Mutating a nanobody against Arabidopsis FAD synthetase 1

The target is chloroplastic FAD synthetase 1 (RIBF1) from Arabidopsis thaliana.

Target sequence: AEGLSPVAGGIVALGKFDALHIGHRELAIQAARIGTPYLLSFVGLAEVLGWKPRAPIVAKCDRKRVLSSWASYCGNIAPVEFEIEFASVRHLNPQQFVEKLSRELRVCGVVAGENYRFGYRASGDASELVRLCKDFGISAYIINSVMDKNQVSVNTEEEDSKSKERGQVSSTRVRHALAAGDVRYVTELLGRPHRVISRTRTQDLTSKRGRISLQTSSLLNLPPGNGVYKACSLIVGDKHPISCKVIVDTSNLYIETEEERFHNSDESQEFQLLGIEFG

Starting nanobody, numbered sequentially rather than by an antibody scheme: ELQLVESGGGLVQAGGSLTVSCAASGRTFSDYAMGWSRQAPGKERELVAGITSGGDTYYADTVKGRFTISRDNAKNTLYLQMNSLKPEDTAMYYCAAKPSYWYDLSDDYDYWGQGTQVTVSG

The predicted pose of the binder on its target:
Amino acid sequence: AEGLSPVAGGIVALGKFDALHIGHRELAIQAARIGTPYLLSFVGLAEVLGWKPRAPIVAKCDRKRVLSSWASYCGNIAPVEFEIEFASVRHLNPQQFVEKLSRELRVCGVVAGENYRFGYRASGDASELVRLCKDFGISAYIINSVMDKNQVSVNTEEEDSKSKERGQVSSTRVRHALAAGDVRYVTELLGRPHRVISRTRTQDLTSKRGRISLQTSSLLNLPPGNGVYKACSLIVGDKHPISCKVIVDTSNLYIETEEERFHNSDESQEFQLLGIEFG
Amino acid sequence: ELQLVESGGGLVQAGGSLTVSCAASGRTFSDYAMGWSRQAPGKERELVAGITSGGDTYYADTVKGRFTISRDNAKNTLYLQMNSLKPEDTAMYYCAAKPSYWYDLSDDYDYWGQGTQVTVSG
Repeated sequence: AEGLSPVAGGIVALGKFDALHIGHRELAIQAARIGTPYLLSFVGLAEVLGWKPRAPIVAKCDRKRVLSSWASYCGNIAPVEFEIEFASVRHLNPQQFVEKLSRELRVCGVVAGENYRFGYRASGDASELVRLCKDFGISAYIINSVMDKNQVSVNTEEEDSKSKERGQVSSTRVRHALAAGDVRYVTELLGRPHRVISRTRTQDLTSKRGRISLQTSSLLNLPPGNGVYKACSLIVGDKHPISCKVIVDTSNLYIETEEERFHNSDESQEFQLLGIEFG
Repeated sequence: ELQLVESGGGLVQAGGSLTVSCAASGRTFSDYAMGWSRQAPGKERELVAGITSGGDTYYADTVKGRFTISRDNAKNTLYLQMNSLKPEDTAMYYCAAKPSYWYDLSDDYDYWGQGTQVTVSG
């Protein structure tokens, strides 16, 4: 063989994993029930297609933490993300893509959602994935969509009927919920509190009158919409999370806390990563 | 850079028909998967129809058999033909686009129009 593929012998979940939401987690869970779980992600899409890049839902530096948190659902094996440059697969037809999975990457199996599309011009669907995988000797498992249901505060049958009509959990739905500032709903969709990462100058971490001020341009991923968020946590390095209130406006994010221990952050470095959990 | 502009919304009586359209500019239209989503007041946005760059279609169960999505790549235009309209179809209808080559038709649209209102009375 031409050297060892990082995913050789593994079970690869196929999809776009920008949100790492509960639907993505389900794919990883199913992969882990079969073998060593990987997530296959494409990078470079915006550049190849000439699209304006969007702020990611999960900061790149935070993705490993999220995936590690799935270990308890995955038989104590955190799924590993494997990235493929989209330019290298963009024009492959469905058969060529499955051939790449089998012969180049040497995966043992794949897991995909029932609405999965692949190949040039999205010409392959889940049925074709199963057929082609059989032809190339790799297993394929199609997973039902994870449906969004309101599980909090709606206990009447009338309210339950409204909740049941929301549809599939999706990254689009996460982005819309974030824009609306509905961080409780975002938590339901993600299966975790939304964490925003800021690369912040150490001097900006010094509290003034109990308030830390950050520019939204320092954020590495998508914040919730303008508003006041009372039940947040501030994470600085490996320190214990600090309860806080966060105020988001168009240009700034303000963090208000009463904990004096936060204000004793190490000032020896010019920049630090700051985590802000909403909800 | 990609711009999506919807048109053709309006008031229509129950049982009637209406076509909404979406003009796309700024990028090669044939490279995109396109879709129509709708949002009624107080409800979450719902994808009602999608179409791959290759022409394969998706419909939500609530509109299957009544709505038809189509595209005219020469005119850079996406259409939604809506027949047998019901009051429940009343919503703001949004055109959306994504690079479809490797994505679920029901997820992760990157560009959105401003919407066109469809109101079904009766």

All structures and binding outcomes here are computed, and none has been checked by experiment.

The first mutant of the starting baseline is D56S/P99L, and its predicted binding is about the same. In CDR2, serine gives up the salt bridge from D56 to the target's R117. In CDR3, leucine rests against the target's L49 and W51 just as proline does, so the larger side chain seems to add little.

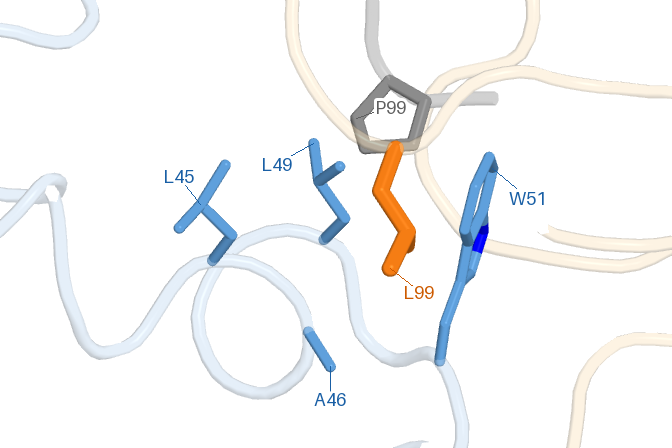
P99L beside the target's L45, A46, L49 and W51, with the old side chain gray, the new one orange and target residues blue. Here and below, any dashes link polar atoms that lie close in one sampled model; the text counts only contacts that most of the models share.

D56S/S100G also leaves predicted binding essentially unchanged. The bridge to the target's R117 is lost again. In CDR3, S100 only grazes the target's A122 and glycine is similarly detached, so there is little side-chain contact to lose.

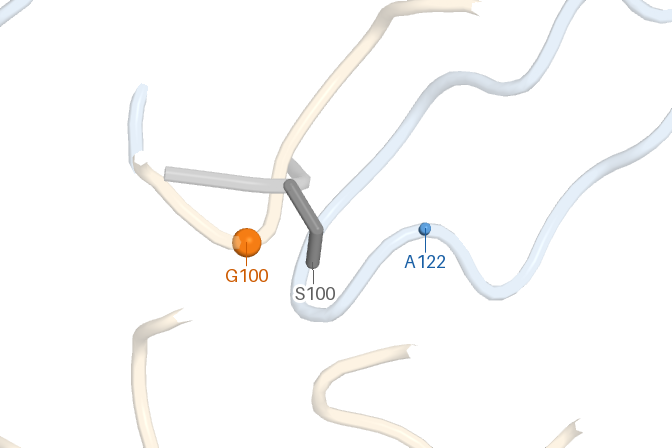
S100G beside the target's A122.

With S53D/G54S/D56S, all in CDR2, predicted binding stays level. D53 forms a salt bridge with the target's R121, S54 remains at the fringe of that arginine, and S56 loses the bridge to the target's R117. One charge pair may replace the other, or neither may matter much.

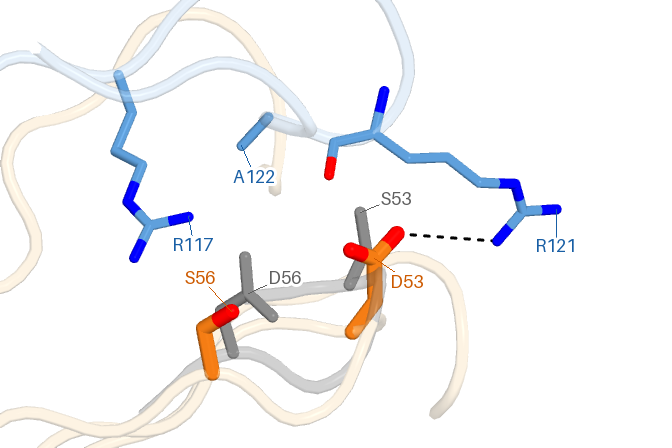
S53D and D56S with the target's R117, R121 and A122.

K98G, at the start of CDR3, makes predicted binding stronger and becomes the baseline. The lysine has no stable target contact, and glycine only brushes the target's W51. The gains lie elsewhere: the binder's D31 pairs with the target's R90, while its P99 and D108 settle against the target's L45 and S171, respectively. A small, flexible residue may let the loop seat itself differently.

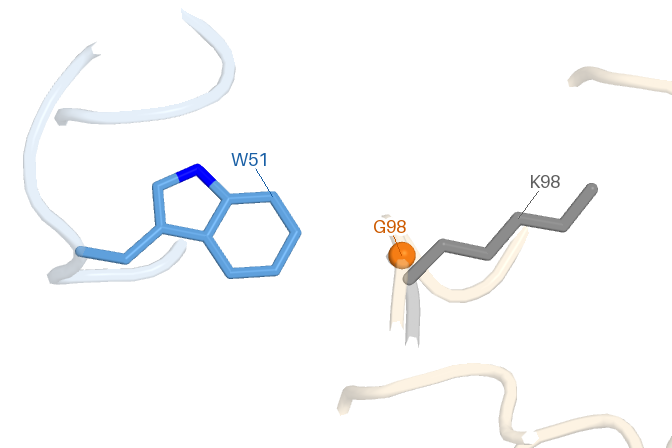
K98G beside the target's W51.

For A33Y/D56S/G98K, predicted binding is far weaker. The nanobody cannot be placed reliably, so there are no new contacts to inspect. The mutant removes the acid facing the target's R117, restores K98 and puts a large ring at a CDR1 position with no steady target contact. That ring might crowd the binder's own loops, but its effect is not isolated.

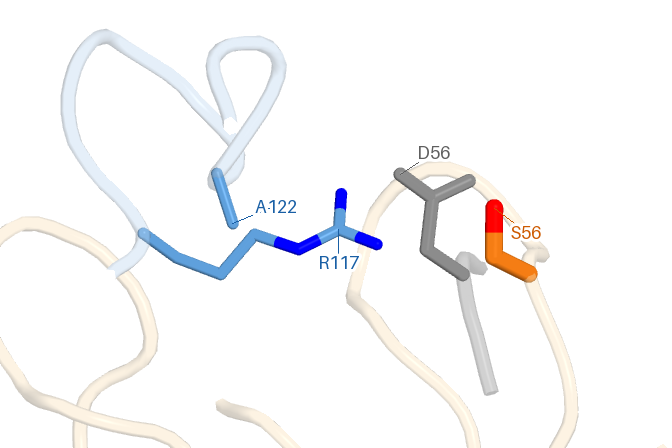
D56S with the target's R117 and A122.

S53Y/D56S/G98K gives about the same predicted binding as the baseline. Y53 lies against the target's R121, as serine does in the baseline. The bridge to the target's R117 goes, along with packing by the binder's Y32 and P99 against the target's W51 and L45. Since D56S/G98K is tolerated here, A33Y is the likelier cause of the previous mutant's drop.

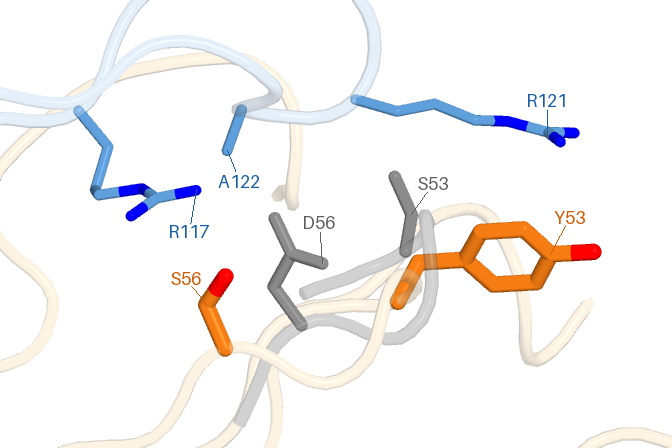
S53Y and D56S with the target's R117, R121 and A122.

D56S/G98K/S106Y has weaker predicted binding. In CDR3, tyrosine trades the serine's hydrogen bond to the target's N115 for packing against N115 and Q168. S56 holds the target's R117 by a hydrogen bond instead of a salt bridge, and the binder's D31 loses the bridge to the target's R90 that came with G98. Other contacts form, so no single cause stands out.

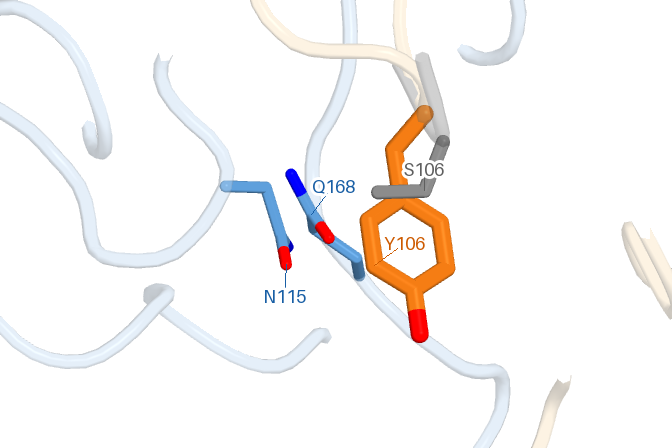
S106Y beside the target's N115 and Q168.

With Y101E/Y103S/S106Y, all in CDR3, predicted binding is stronger, and these mutations join K98G in the baseline. Y101 lay against the target's F86, R90, G119, Y120 and R121. Glutamate gives up most of that surface, but stays against R121 and forms a salt bridge with R90, a good match for this basic patch.

S103 keeps the tyrosine's contact with the target's K16 and its backbone hydrogen bond to the target's R117, which needs no ring. Y106 again replaces a hydrogen bond to the target's N115 with packing. S106Y has now appeared in both a loss and a gain, so credit belongs to the combination.

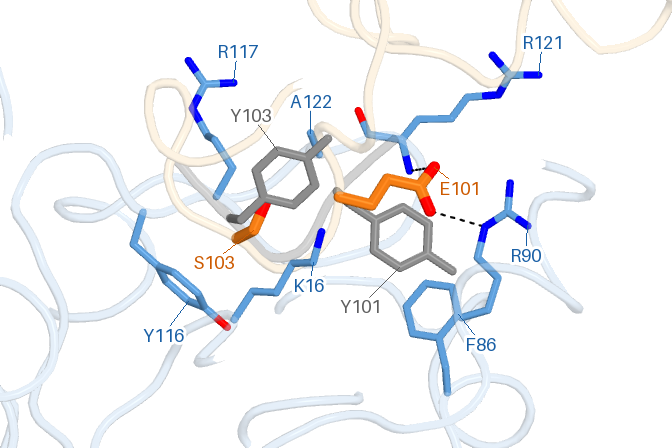
Y101E and Y103S among target residues including K16, F86, R90, R117 and R121.

S30W/D56W/L105D/Y111D, spanning all three CDRs, makes predicted binding far weaker, and no dependable model of the complex emerges. In the baseline, S30 only skims the target's R121, while D56 pairs with the target's R117 and L105 leans on it. Y111 lies against the target's W51 and K52. Adding bulky tryptophans while turning packing residues into acids could disrupt the fit in several ways.

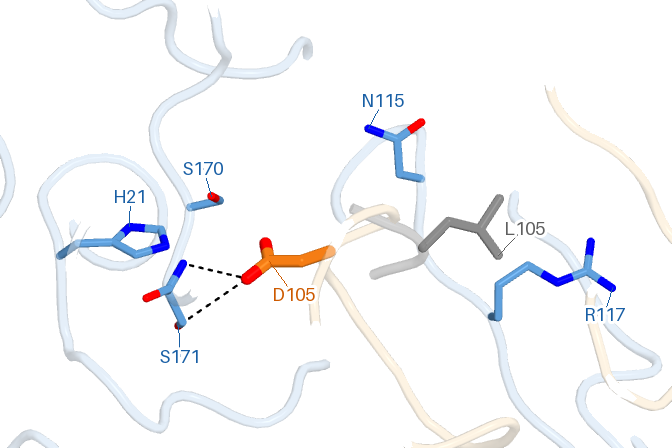
L105D with the target's H21, N115, R117, S170 and S171.

D56S/G98K/S100Y/L105S/D107E shows stronger predicted binding and becomes the baseline. Where S100 hardly reached the target, Y100 packs against its K16, F42, L45, L49 and F86, a largely hydrophobic surface well suited to an aromatic ring. D107 sat near the target's like-charged D18, whereas the longer E107 forms a salt bridge with the target's R173 and a hydrogen bond with its S170.

There are costs. S105 loses the leucine's packing against the target's R117 and its backbone bond to the target's N115, and S56 drops its salt bridge. The binder's D108 also stops pairing with the target's K16 and R54, while the restored K98 has no steady contact. Y100 and E107 plausibly outweigh these losses, though neither is tested alone.

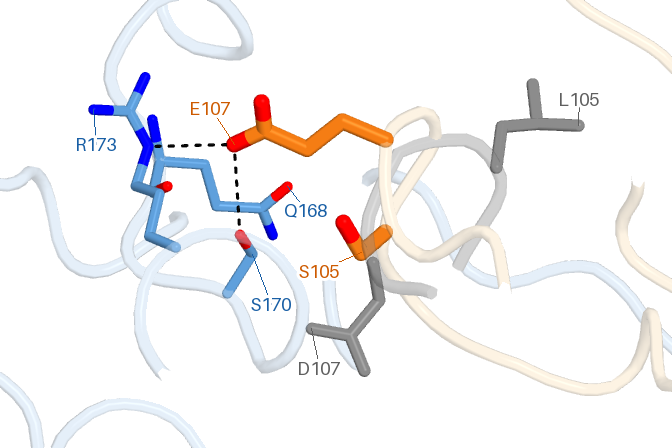
D107E and L105S with the target's Q168, S170 and R173, the old binder overlaid on the new pose.

E101Y/Y106S restores two starting CDR3 residues, and predicted binding is far weaker. In the baseline, E101 rests against the target's A122 and Y106 against its N115. These modest contacts do not explain so large a drop, and the mutant's placement is too uncertain to interpret.

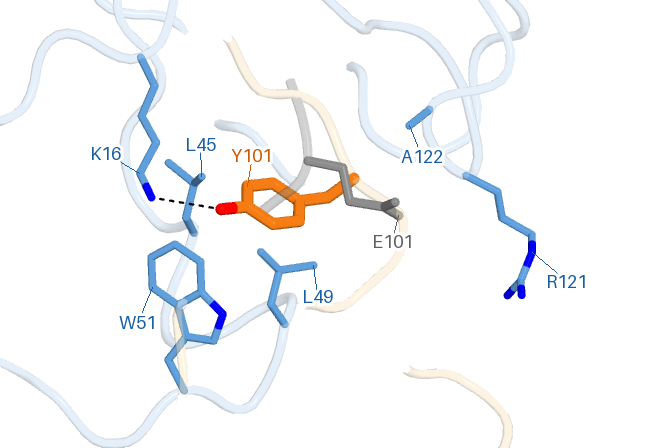
E101Y with the target's K16, L45, L49, W51, R121 and A122.

E101Y alone also makes predicted binding far weaker, again without a trustworthy pose, so this mutation is sufficient for the loss. Yet tyrosine was tolerated here when the binder had S100, and in the starting design it touched the target's L49 and F86. Y100 now occupies that surface, so the neighbouring rings may compete for space or distort the loop.

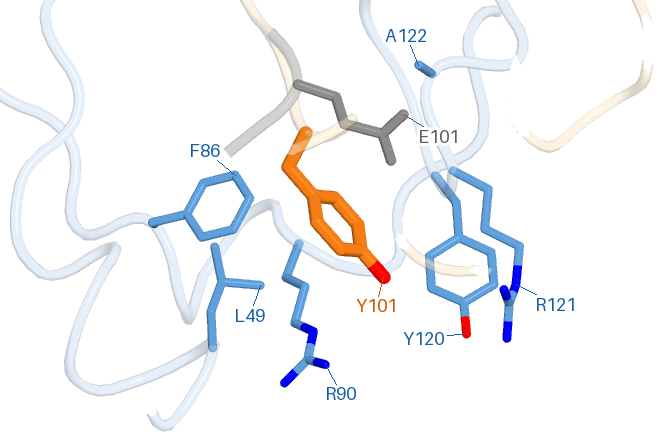
E101Y with the target's L49, F86, R90, Y120, R121 and A122.

For E107D/Y109F in CDR3, predicted binding is far weaker. Both positions keep their backbone hydrogen bonds to the target's T172, but the shorter aspartate loses the target's R173 and S170. The binder's S30 and G54 also lose backbone bonds to the target's R121, suggesting a wider shift. Aspartate served in earlier baselines, so glutamate's reach may matter specifically in this version of the loop. A role for the missing Y109 hydroxyl cannot be excluded.

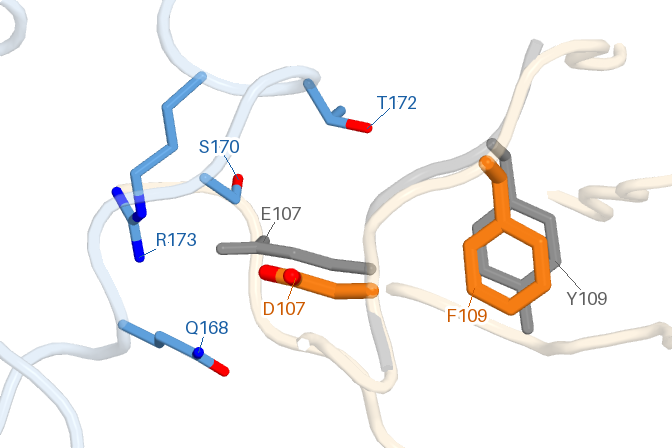
E107D and Y109F with the target's Q168, S170, T172 and R173.

S103E leaves predicted binding about where it was, and the baseline stands. Glutamate adds packing against the target's K16 and keeps the backbone bond to its R117. Tyrosine, serine and glutamate all make that bond, suggesting that this CDR3 position works mainly through its backbone.

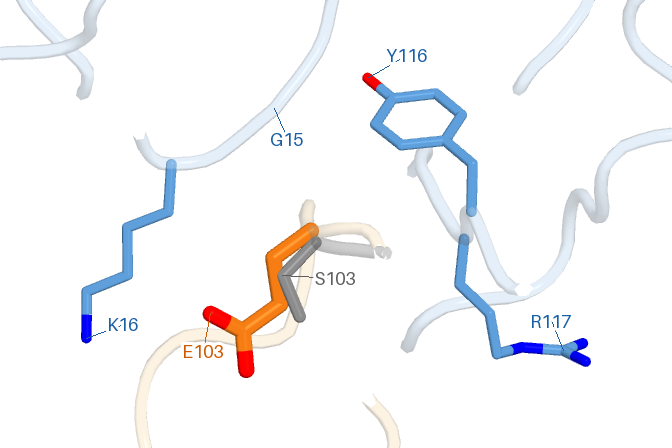
S103E beside the target's G15, K16, Y116 and R117.

The best design overall is D56S/S100Y/Y101E/Y103S/L105S/S106Y/D107E, with position 98 back to lysine. Its predicted binding is far stronger than the starting nanobody's, although the modelled interface is only moderately confident.

Final sequence: ELQLVESGGGLVQAGGSLTVSCAASGRTFSDYAMGWSRQAPGKERELVAGITSGGSTYYADTVKGRFTISRDNAKNTLYLQMNSLKPEDTAMYYCAAKPYEWSDSYEDYDYWGQGTQVTVSG

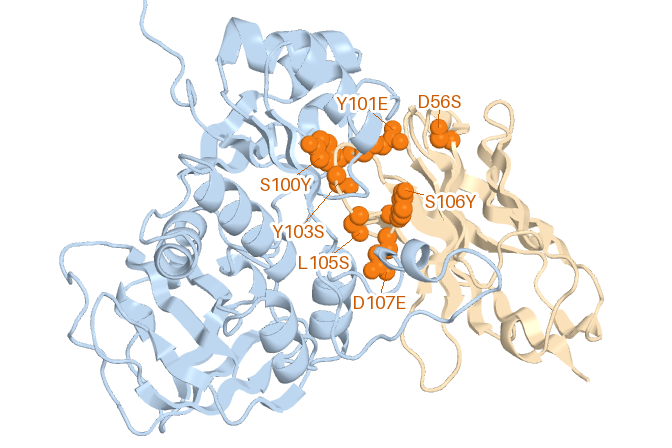
The whole final complex, with the target pale blue, the binder pale orange and side chains that differ from the start as orange spheres.

Against this target, the predictions favor an interface carried by CDR3, with aromatic side chains at binder positions 100 and 102. Y100 covers the hydrophobic surface around the target's L45 and L49, while W102, never mutated, sits among the target's F42, F86, V89 and F97. Acidic residues suit the basic surroundings: the binder's E107 reaches the target's R173, and its unchanged D110 pairs with the target's K16 and R54. The binder's P99 and Y111 cover the target's W51, while CDR1 and CDR2 hold its R121.

The predictions tolerate several side chains at binder positions 53 and 103, and do not require a salt bridge from position 56. With Y100 present, they favor glutamate at 101 and strongly disfavor tyrosine. On the less certain evidence of combined mutations, they also argue against shortening E107, adding bulk at 33, or combining tryptophans at 30 and 56 with acids at 105 and 111.